A nanobody against a Mobiluncus mulieris PemK/MazF family toxin

The target is a type II toxin-antitoxin system PemK/MazF family toxin from Mobiluncus mulieris, possibly a single domain of it.

Target sequence: MTPTKGREQNGRRPVLVISAAQYHDIIDALAIVVPISTTDRGWPNHIRLTDLARSSWAMTEQPRTIAQQRLKARIGTATPEELAQVLSWVIDFISL

Starting nanobody, numbered sequentially along the chain: QVQLQESGGGLVQAGGSLRLSCAASGRISSKYDMGWFRQAPGKEREFVAAILRRGSVTNYADSVKGRFTISRDNAKNTVYLQMNSLKPEDTAVYYCAAGIGFAGDEGADYWGQGTQVTVSS

In silico complex, binder last:
Amino acid sequence: MTPTKGREQNGRRPVLVISAAQYHDIIDALAIVVPISTTDRGWPNHIRLTDLARSSWAMTEQPRTIAQQRLKARIGTATPEELAQVLSWVIDFISL
Amino acid sequence: QVQLQESGGGLVQAGGSLRLSCAASGRISSKYDMGWFRQAPGKEREFVAAILRRGSVTNYADSVKGRFTISRDNAKNTVYLQMNSLKPEDTAVYYCAAGIGFAGDEGADYWGQGTQVTVSS
Repeated sequence: MTPTKGREQNGRRPVLVISAAQYHDIIDALAIVVPISTTDRGWPNHIRLTDLARSSWAMTEQPRTIAQQRLKARIGTATPEELAQVLSWVIDFISL
Repeated sequence: QVQLQESGGGLVQAGGSLRLSCAASGRISSKYDMGWFRQAPGKEREFVAAILRRGSVTNYADSVKGRFTISRDNAKNTVYLQMNSLKPEDTAVYYCAAGIGFAGDEGADYWGQGTQVTVSS
């Protein structure tokens, strides 16, 4: 899967897609995402994202599943390093 | 439970370097995310750097990226903060912290006593 930053249809909430392309090939209706904020709260697990018009942070404590049709516009691409950080923090919250 | 002890602080000229160490009691360096925070007089404590318990993944505050490096030696149960190209605005008490996830305002469950870093112009 390409590390893609998109915008949800309702509420215009930017999100970072973290689910892999293989996941989408099997479960084509869903994507796993984390929300993106323009507010810097200075939390260790909020990962700064570049390649966006405004300063942005991925909120790795809030992974969620959304319907793929709710992803309407691609607004940037996360670097491999940014995606790796985001994934590592998400895993840190949900694994033993 | 977990006890954290910082060392390596001191007075240094701008442009200089310091390495902070955080020795942890018990078997915590592989069980906890570790991090550094700092607090200057009259300011709120702010995040500096973190290293996750799983592997070597790190995150840094924007103000220190490229100048500071966090690292971990699990055999010695110690976390380090290498601080290069120091600026007067880096002057603060530096605190070692340990926790899981570092989510929320505080982010950490355990804190050290702090070590003073003073950068003179």

All structures and outcomes here are computed, with each effect judged at the predicted binding interface, and none is measured.

The first mutant changes A to L at position 50 and N to V at position 59, both in CDR2, and is strongly disfavored by the calculation. In the starting design, the binder's A50 rests against target W89, while its N59 hydrogen-bonds to the backbone of target P44 and lies against I47. Valine cannot make that bond, and leucine may crowd the tryptophan. The mutant has no reliable docked position, so these explanations are inferences.

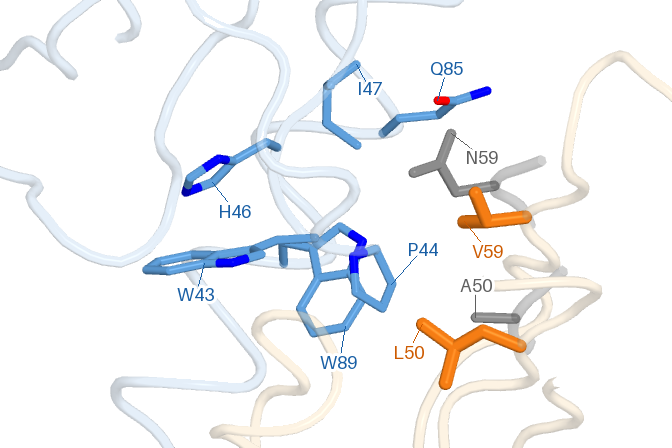
N to V at position 59 and A to L at position 50 near target P44, I47 and W89, with old side chains gray, new ones orange and target residues blue. Only one of the repeated predictions is pictured each time, with dashes for its possible hydrogen bonds; the text follows the consensus of the predictions, so the two can differ.

In CDR3, A to K at position 103 is paired with G to L at position 104. The calculation heavily disfavors the pair. The binder's A103 touches target F93 and its G104 grazes target W43, but the mutant cannot be placed with confidence. A charge beside the phenyl ring, or bulk where glycine left room, could be responsible.

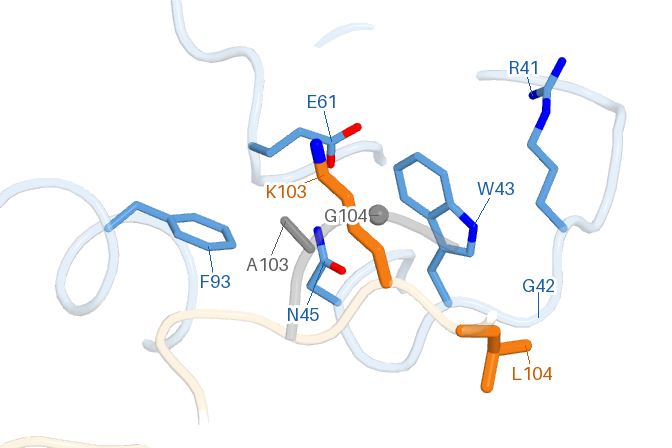
A to K at position 103 and G to L at position 104, with target W43, N45, E61 and F93.

Changing R to Y at position 53 in CDR2 and D to T at position 105 in CDR3 is also strongly disfavored, and leaves the binding mode uncertain. The binder's R53 forms a salt bridge with target D92 and hydrogen-bonds to the backbone of D92 and S95, whereas its D105 only brushes target W43. Tyrosine cannot supply the positive charge, which makes it the likelier culprit.

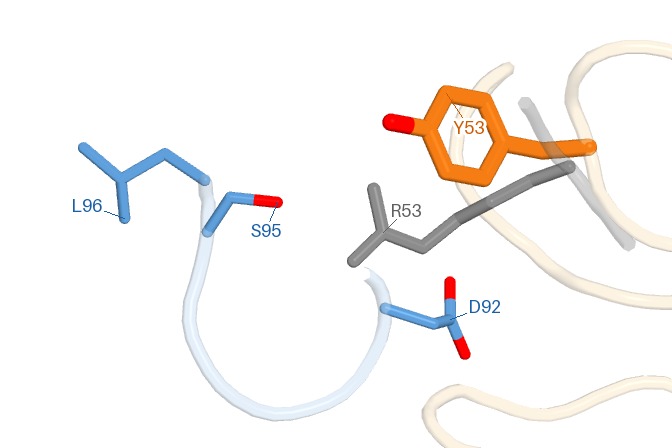
R to Y at position 53 near target D92, S95 and L96, with the mutant laid onto the earlier design's pose.

The next mutant carries V to N at position 57 in CDR2 and I to S at position 100 in CDR3, and is disfavored by a wide margin. The binder's V57 lies on the target helix at Q85 and S88, and its I100 hardly reaches target D92. No dependable complex emerges. Asparagine may fit the helix less well than branched valine, or serine may change how CDR3 sits.

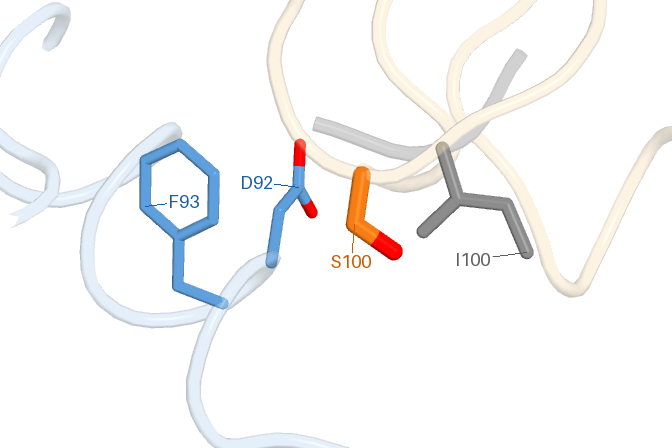
I to S at position 100, with target D92 and F93.

Three substitutions come together: D to E at position 33 in CDR1, R to Y at position 53, and G to S at position 101 in CDR3. The calculation strongly disfavors them and finds no convincing pose. The binder's D33 sits close to the like charge of target D92, and glutamate keeps that charge. Tyrosine again removes the salt bridge, and serine may disturb the backbone hydrogen bond from binder G101 to D92.

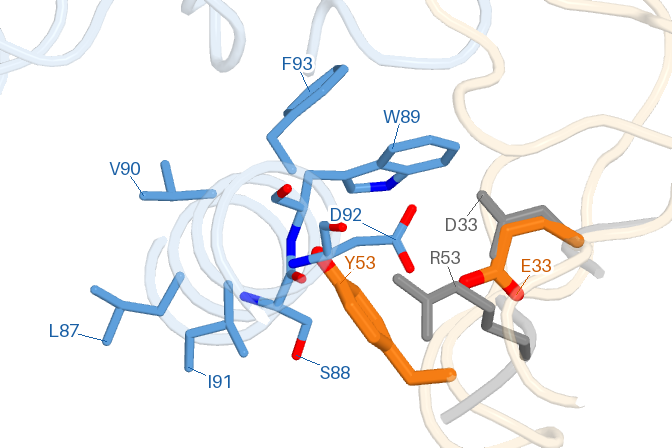
R to Y at position 53 and D to E at position 33 beside target S88, W89 and D92, with the mutant laid onto the earlier design's pose.

A mutant with D to N at position 33, V to T at position 57 and I to R at position 100 is favored by the calculation. The binder's N33 now hydrogen-bonds to target D92, replacing a likely repulsion. Its T57 keeps valine's branched shape against target Q85 and S88 and adds a hydrogen bond to S88, while its R100 makes no lasting target contact. Elsewhere, binder L52 reaches target D92 and binder A103 reaches target E61, though binder G101 loses its bond to D92. The two new hydrogen bonds plausibly explain the gain, but neither is tested alone. All three substitutions are carried forward, and this becomes the parent sequence, the baseline for comparison.

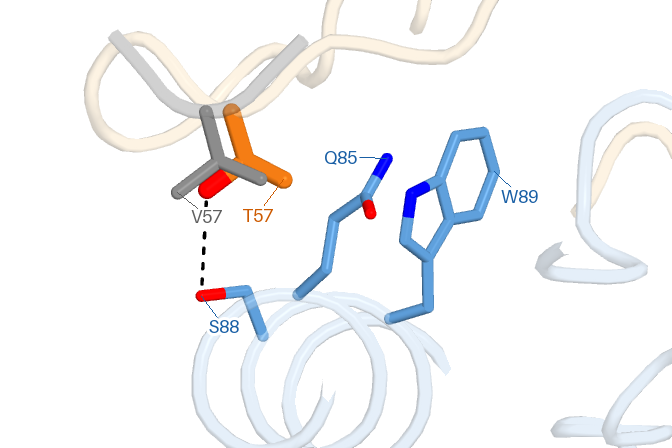
V to T at position 57, with target Q85, S88 and W89.

Putting A to Y at position 50 together with R to Y at position 53 is heavily disfavored. One tyrosine brings a large ring to where the binder's alanine meets target W89. The other gives up the parent's salt bridge to target D92 and the arginine's bond to the S95 backbone. Either might explain why the model cannot settle on a complex.

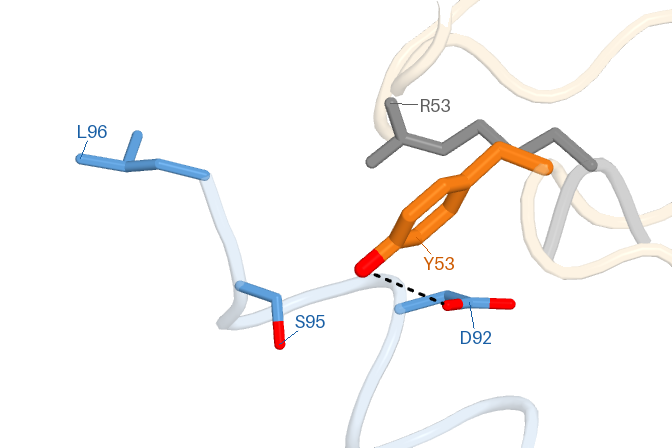
R to Y at position 53, with target D92, S95 and L96.

The calculation strongly disfavors L to V at position 52 in CDR2 combined with G to R at position 104. The binder's L52 spans target S88, W89 and D92 along one face of the helix, and the shorter valine may not cover them. Arginine adds bulk and charge where glycine just skims target W43. The mutant's placement is too uncertain to separate these effects.

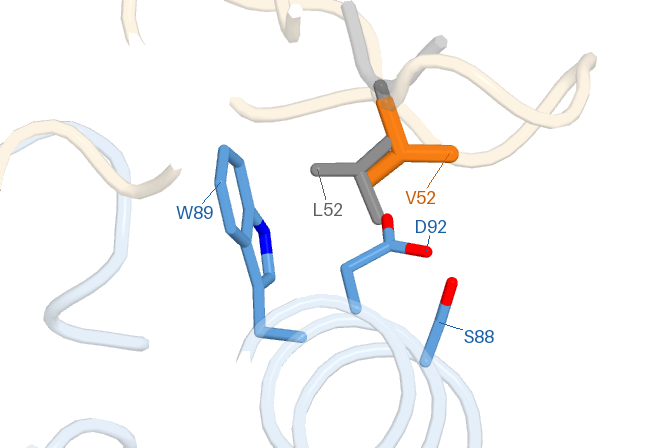
L to V at position 52, with target S88, W89 and D92.

With A to S at position 50 and L to V at position 52, the mutant is again far less favored than the parent sequence, and has no trustworthy pose. Both original binder residues touch target W89. Making one polar and shortening the other probably leaves the tryptophan with a poorer nonpolar partner.

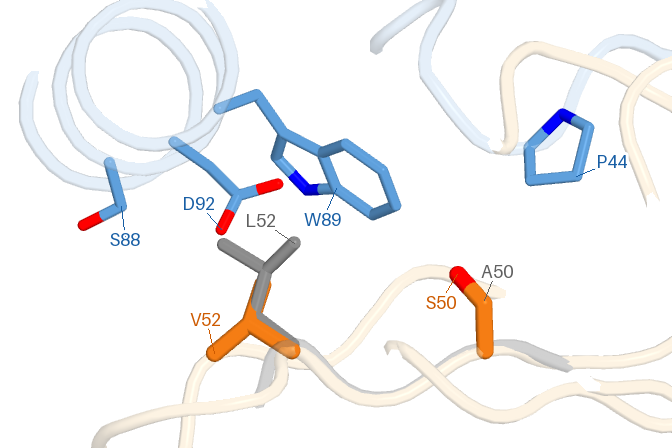
L to V at position 52 and A to S at position 50 near target S88, W89 and D92, with the mutant laid onto the earlier design's pose.

Next come T to W at position 57 and N to P at position 59, which the calculation disfavors sharply. In the parent, binder T57 bonds to target S88, and binder N59 bonds to the backbone of target P44 and H46. Tryptophan is far larger than threonine, and proline has no amide side chain and constrains the backbone. No reliable complex is predicted, plausibly because both polar anchors are gone.

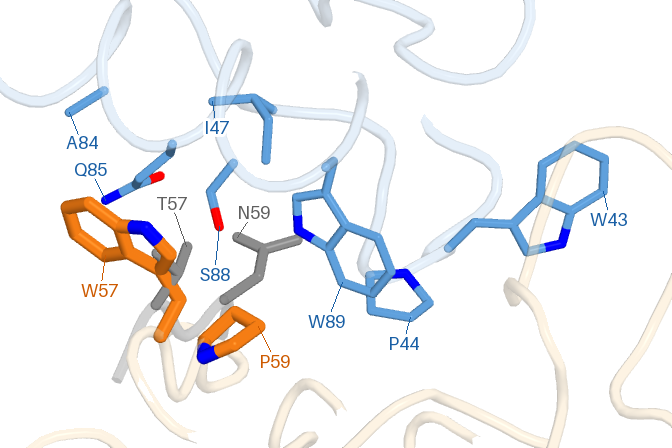
T to W at position 57 and N to P at position 59, with target P44, I47, Q85, S88 and W89.

A to T at position 50 with G to L at position 101 is disfavored, though less severely. The binder's T50 contacts target P44 in place of W89. Its L101 leans on target F93, where glycine only grazed N45, W89 and F93. Meanwhile binder L52 loses target D92 and binder A103 loses target W43. The new nonpolar contacts apparently do not make up for those lost.

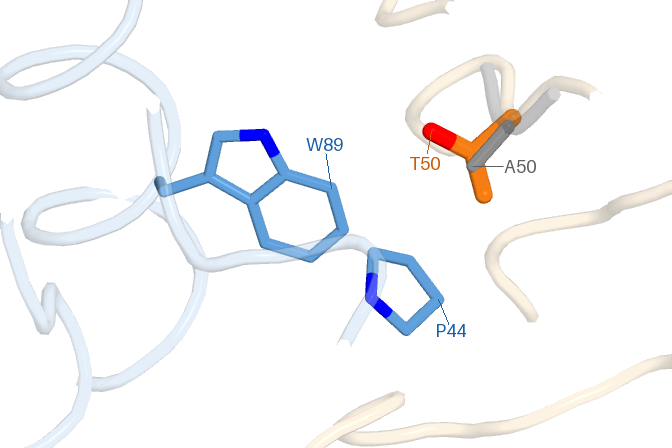
A to T at position 50, with target P44 and W89.

The mutant with L to I at position 52 and A to R at position 103 is strongly disfavored, and its docking is unresolved. Isoleucine branches nearer the backbone than leucine and may fit target S88, W89 and D92 differently. The binder's A103 lies among target W43, E61 and F93. Arginine could in principle pair with E61, but its charge may be unwelcome beside the two rings.

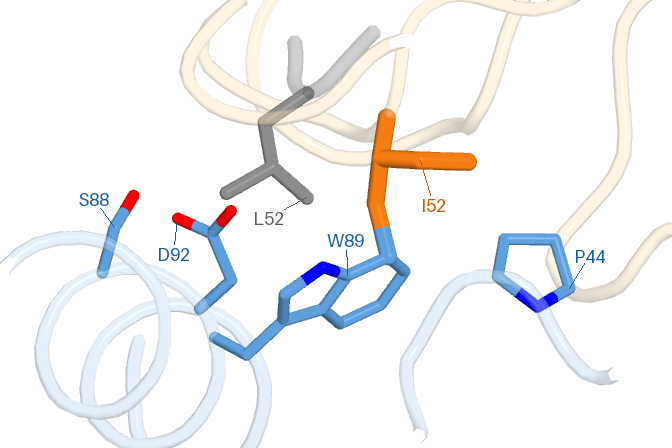
L to I at position 52, with target P44, S88, W89 and D92.

Within CDR3, G to R at position 101 is combined with D to L at position 105, and the calculation favors the result. The binder's R101 lies against target F93 and hydrogen-bonds to the backbone of D92 and S95. Arginine suits this helix end, offering a long aliphatic stem for the ring and donors for the carbonyls, which leucine and serine could not both provide. Binder L105 gives up aspartate's hydrogen bond to target W43 and only brushes G42 and W43.

Around them, binder R53 shifts its backbone bond from target S95 to L96, and binder N59 gains target W89. Binder A103 loses target W43 and E61, and binder D62 comes near the like charge of target D40. R101 looks like the main contributor, although it is not isolated, and both substitutions enter the parent sequence.

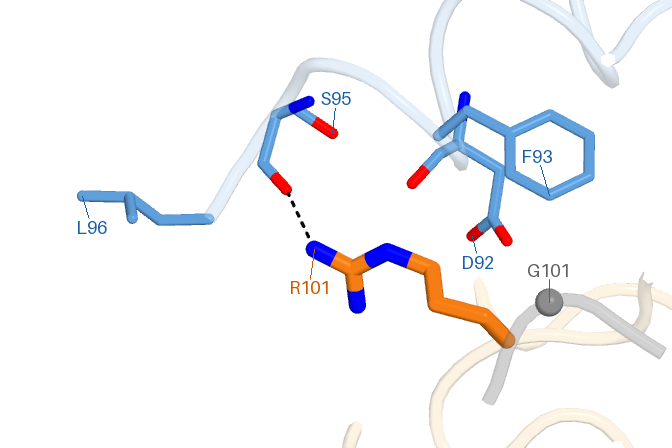
G to R at position 101, with target D92, F93, S95 and L96.

Changing R to K at position 53, N to Y at position 59 and R to N at position 100 is disfavored by a large margin, with no credible pose. Lysine keeps the charge but may not bridge target D92 and the L96 backbone as the binder's arginine does. Tyrosine is unlikely to reproduce binder N59's bonds to target P44 and H46. Binder R100 scarcely meets the target, so its contacts explain little.

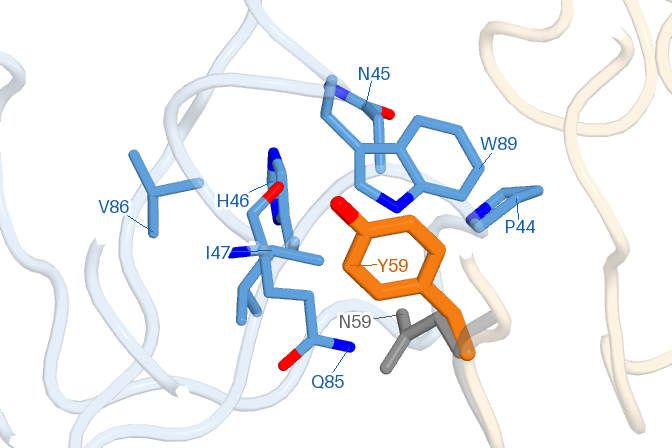
N to Y at position 59 near target P44, H46, I47 and W89, with the mutant laid onto the earlier design's pose.

The calculation heavily disfavors R to S at position 54 in CDR2 with F to Y at position 102 in CDR3. The binder's R54 hydrogen-bonds to target S95 and the L96 backbone, probably beyond serine's reach. Its F102 sits against target P44 and W89, a nonpolar spot that may not accept a hydroxyl. The prediction gives no firm arrangement in which to check either idea.

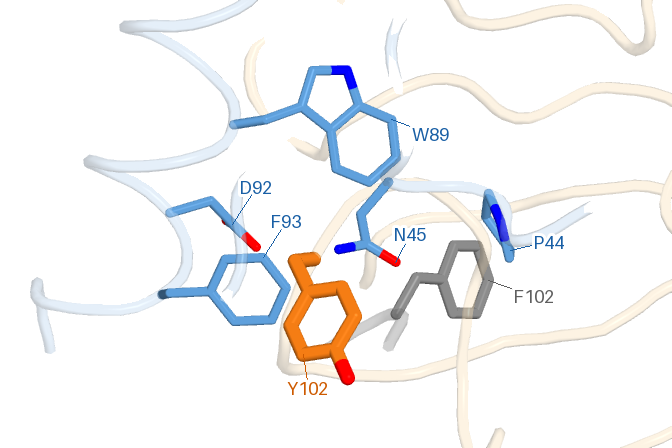
F to Y at position 102 near target P44 and W89, with the mutant laid onto the earlier design's pose.

L to Q at position 52, G to A at position 104 and L to N at position 105 together are strongly disfavored. The binder's Q52 still touches target S88 and W89 and adds a bond to the S88 backbone, but loses D92. Its A104 only skims target W43, and its N105 has no stable contact. Binder N33 gains target W89 and binder R53 gains backbone bonds to target D92 and S95, while binder N59 loses W89 and binder R101 loses its bond to D92. A polar group against the tryptophan may be costly, but this mixed exchange does not fully explain so large a drop.

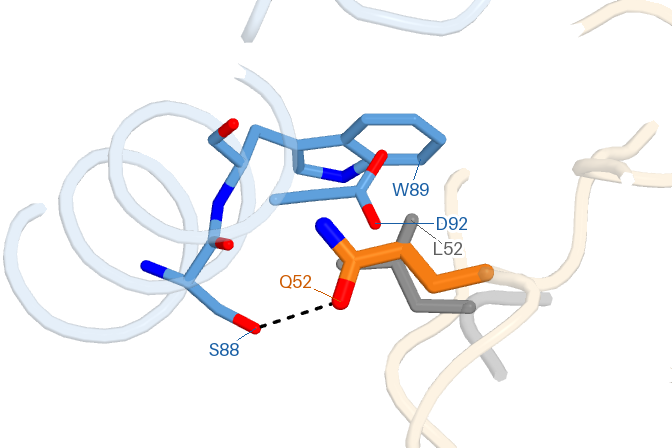
L to Q at position 52, with target S88, W89 and D92.

For S to L at position 29 in CDR1 and S to G at position 56 in CDR2, the calculation is essentially indifferent. Neither binder position makes sustained contact with the target before or after. A hydrogen bond appears between binder N59 and target Q85 without a clear benefit, and the parent sequence stays as it is.

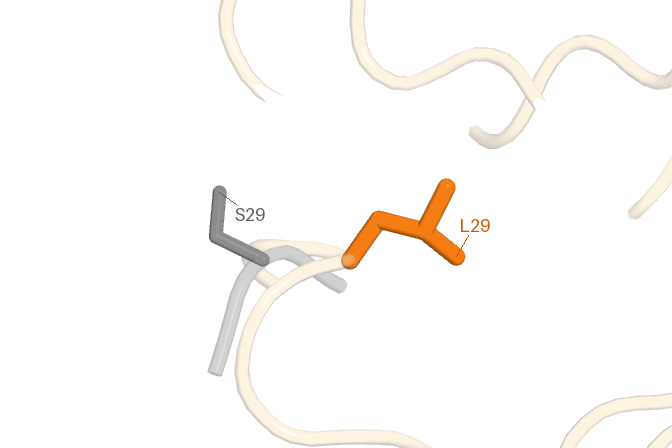
S to L at position 29, with the old binder laid onto the new pose and no target residue close enough to be drawn.

Pairing G to A at position 99 with A to L at position 103, both in CDR3, is favored by the calculation. In the parent, the binder's A103 touches only target F93, whereas L103 reaches W43, E61 and F93. Leucine seems to fill the space beside the rings without the charge that lysine and arginine brought. Binder A99, like the glycine, has no steady target contact, though it could influence the loop's shape, so the credit cannot be divided. Binder N59 gains a bond to target Q85, and binder F102 loses target W89. Both substitutions are kept.

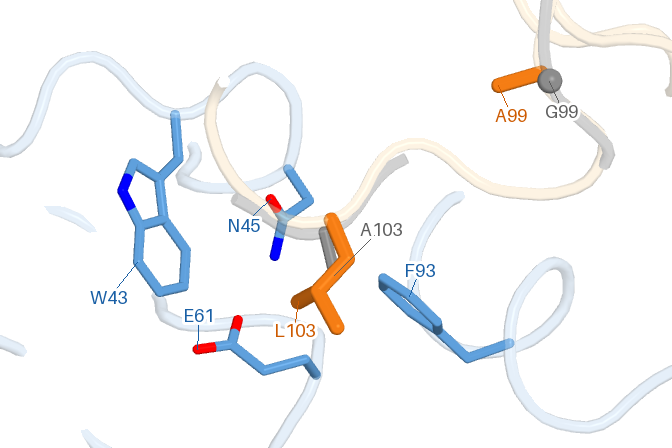
A to L at position 103 and G to A at position 99, with target W43, N45, E61 and F93.

This mutant is the best of the run, strongly favored over the starting design, with a moderately confident predicted interface. It carries N33, T57, A99, R100, R101, L103 and L105.

Final nanobody: QVQLQESGGGLVQAGGSLRLSCAASGRISSKYNMGWFRQAPGKEREFVAAILRRGSTTNYADSVKGRFTISRDNAKNTVYLQMNSLKPEDTAVYYCAAARRFLGLEGADYWGQGTQVTVSS

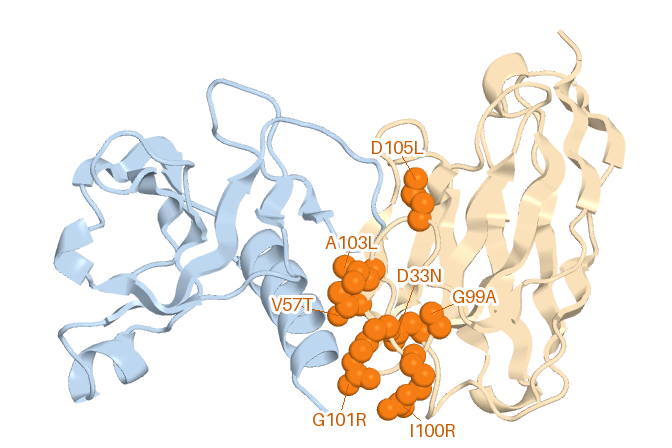
The whole final complex, with the target pale blue, the binder pale orange and the side chains that differ from the start as orange spheres.

The predictions favor a binder that covers the target helix from Q85 to F93 and the neighboring loop around W43 and P44. At target D92 and the backbone of S95 and L96, they favor hydrogen-bond donors and positive charge: arginines at binder positions 53, 54 and 101, and a neutral asparagine at 33. Along the helix, they favor a small alanine at binder position 50 and leucine at 52 against target W89, with threonine at 57 bonding to target S88. Asparagine at binder position 59 ties the target loop's backbone to Q85. Nonpolar side chains suit the remaining surface, with binder F102 on target P44 and binder L103 beside target W43 and F93, followed by glycine at 104.

The predictions argue against an acid at binder position 33, a charge at 103, bulk at 57 or 104, and any of the tested replacements for A50, L52, R53 or N59. Since every mutant changes several residues, these preferences describe recurring patterns and plausible chemistry, and no single substitution's effect is established.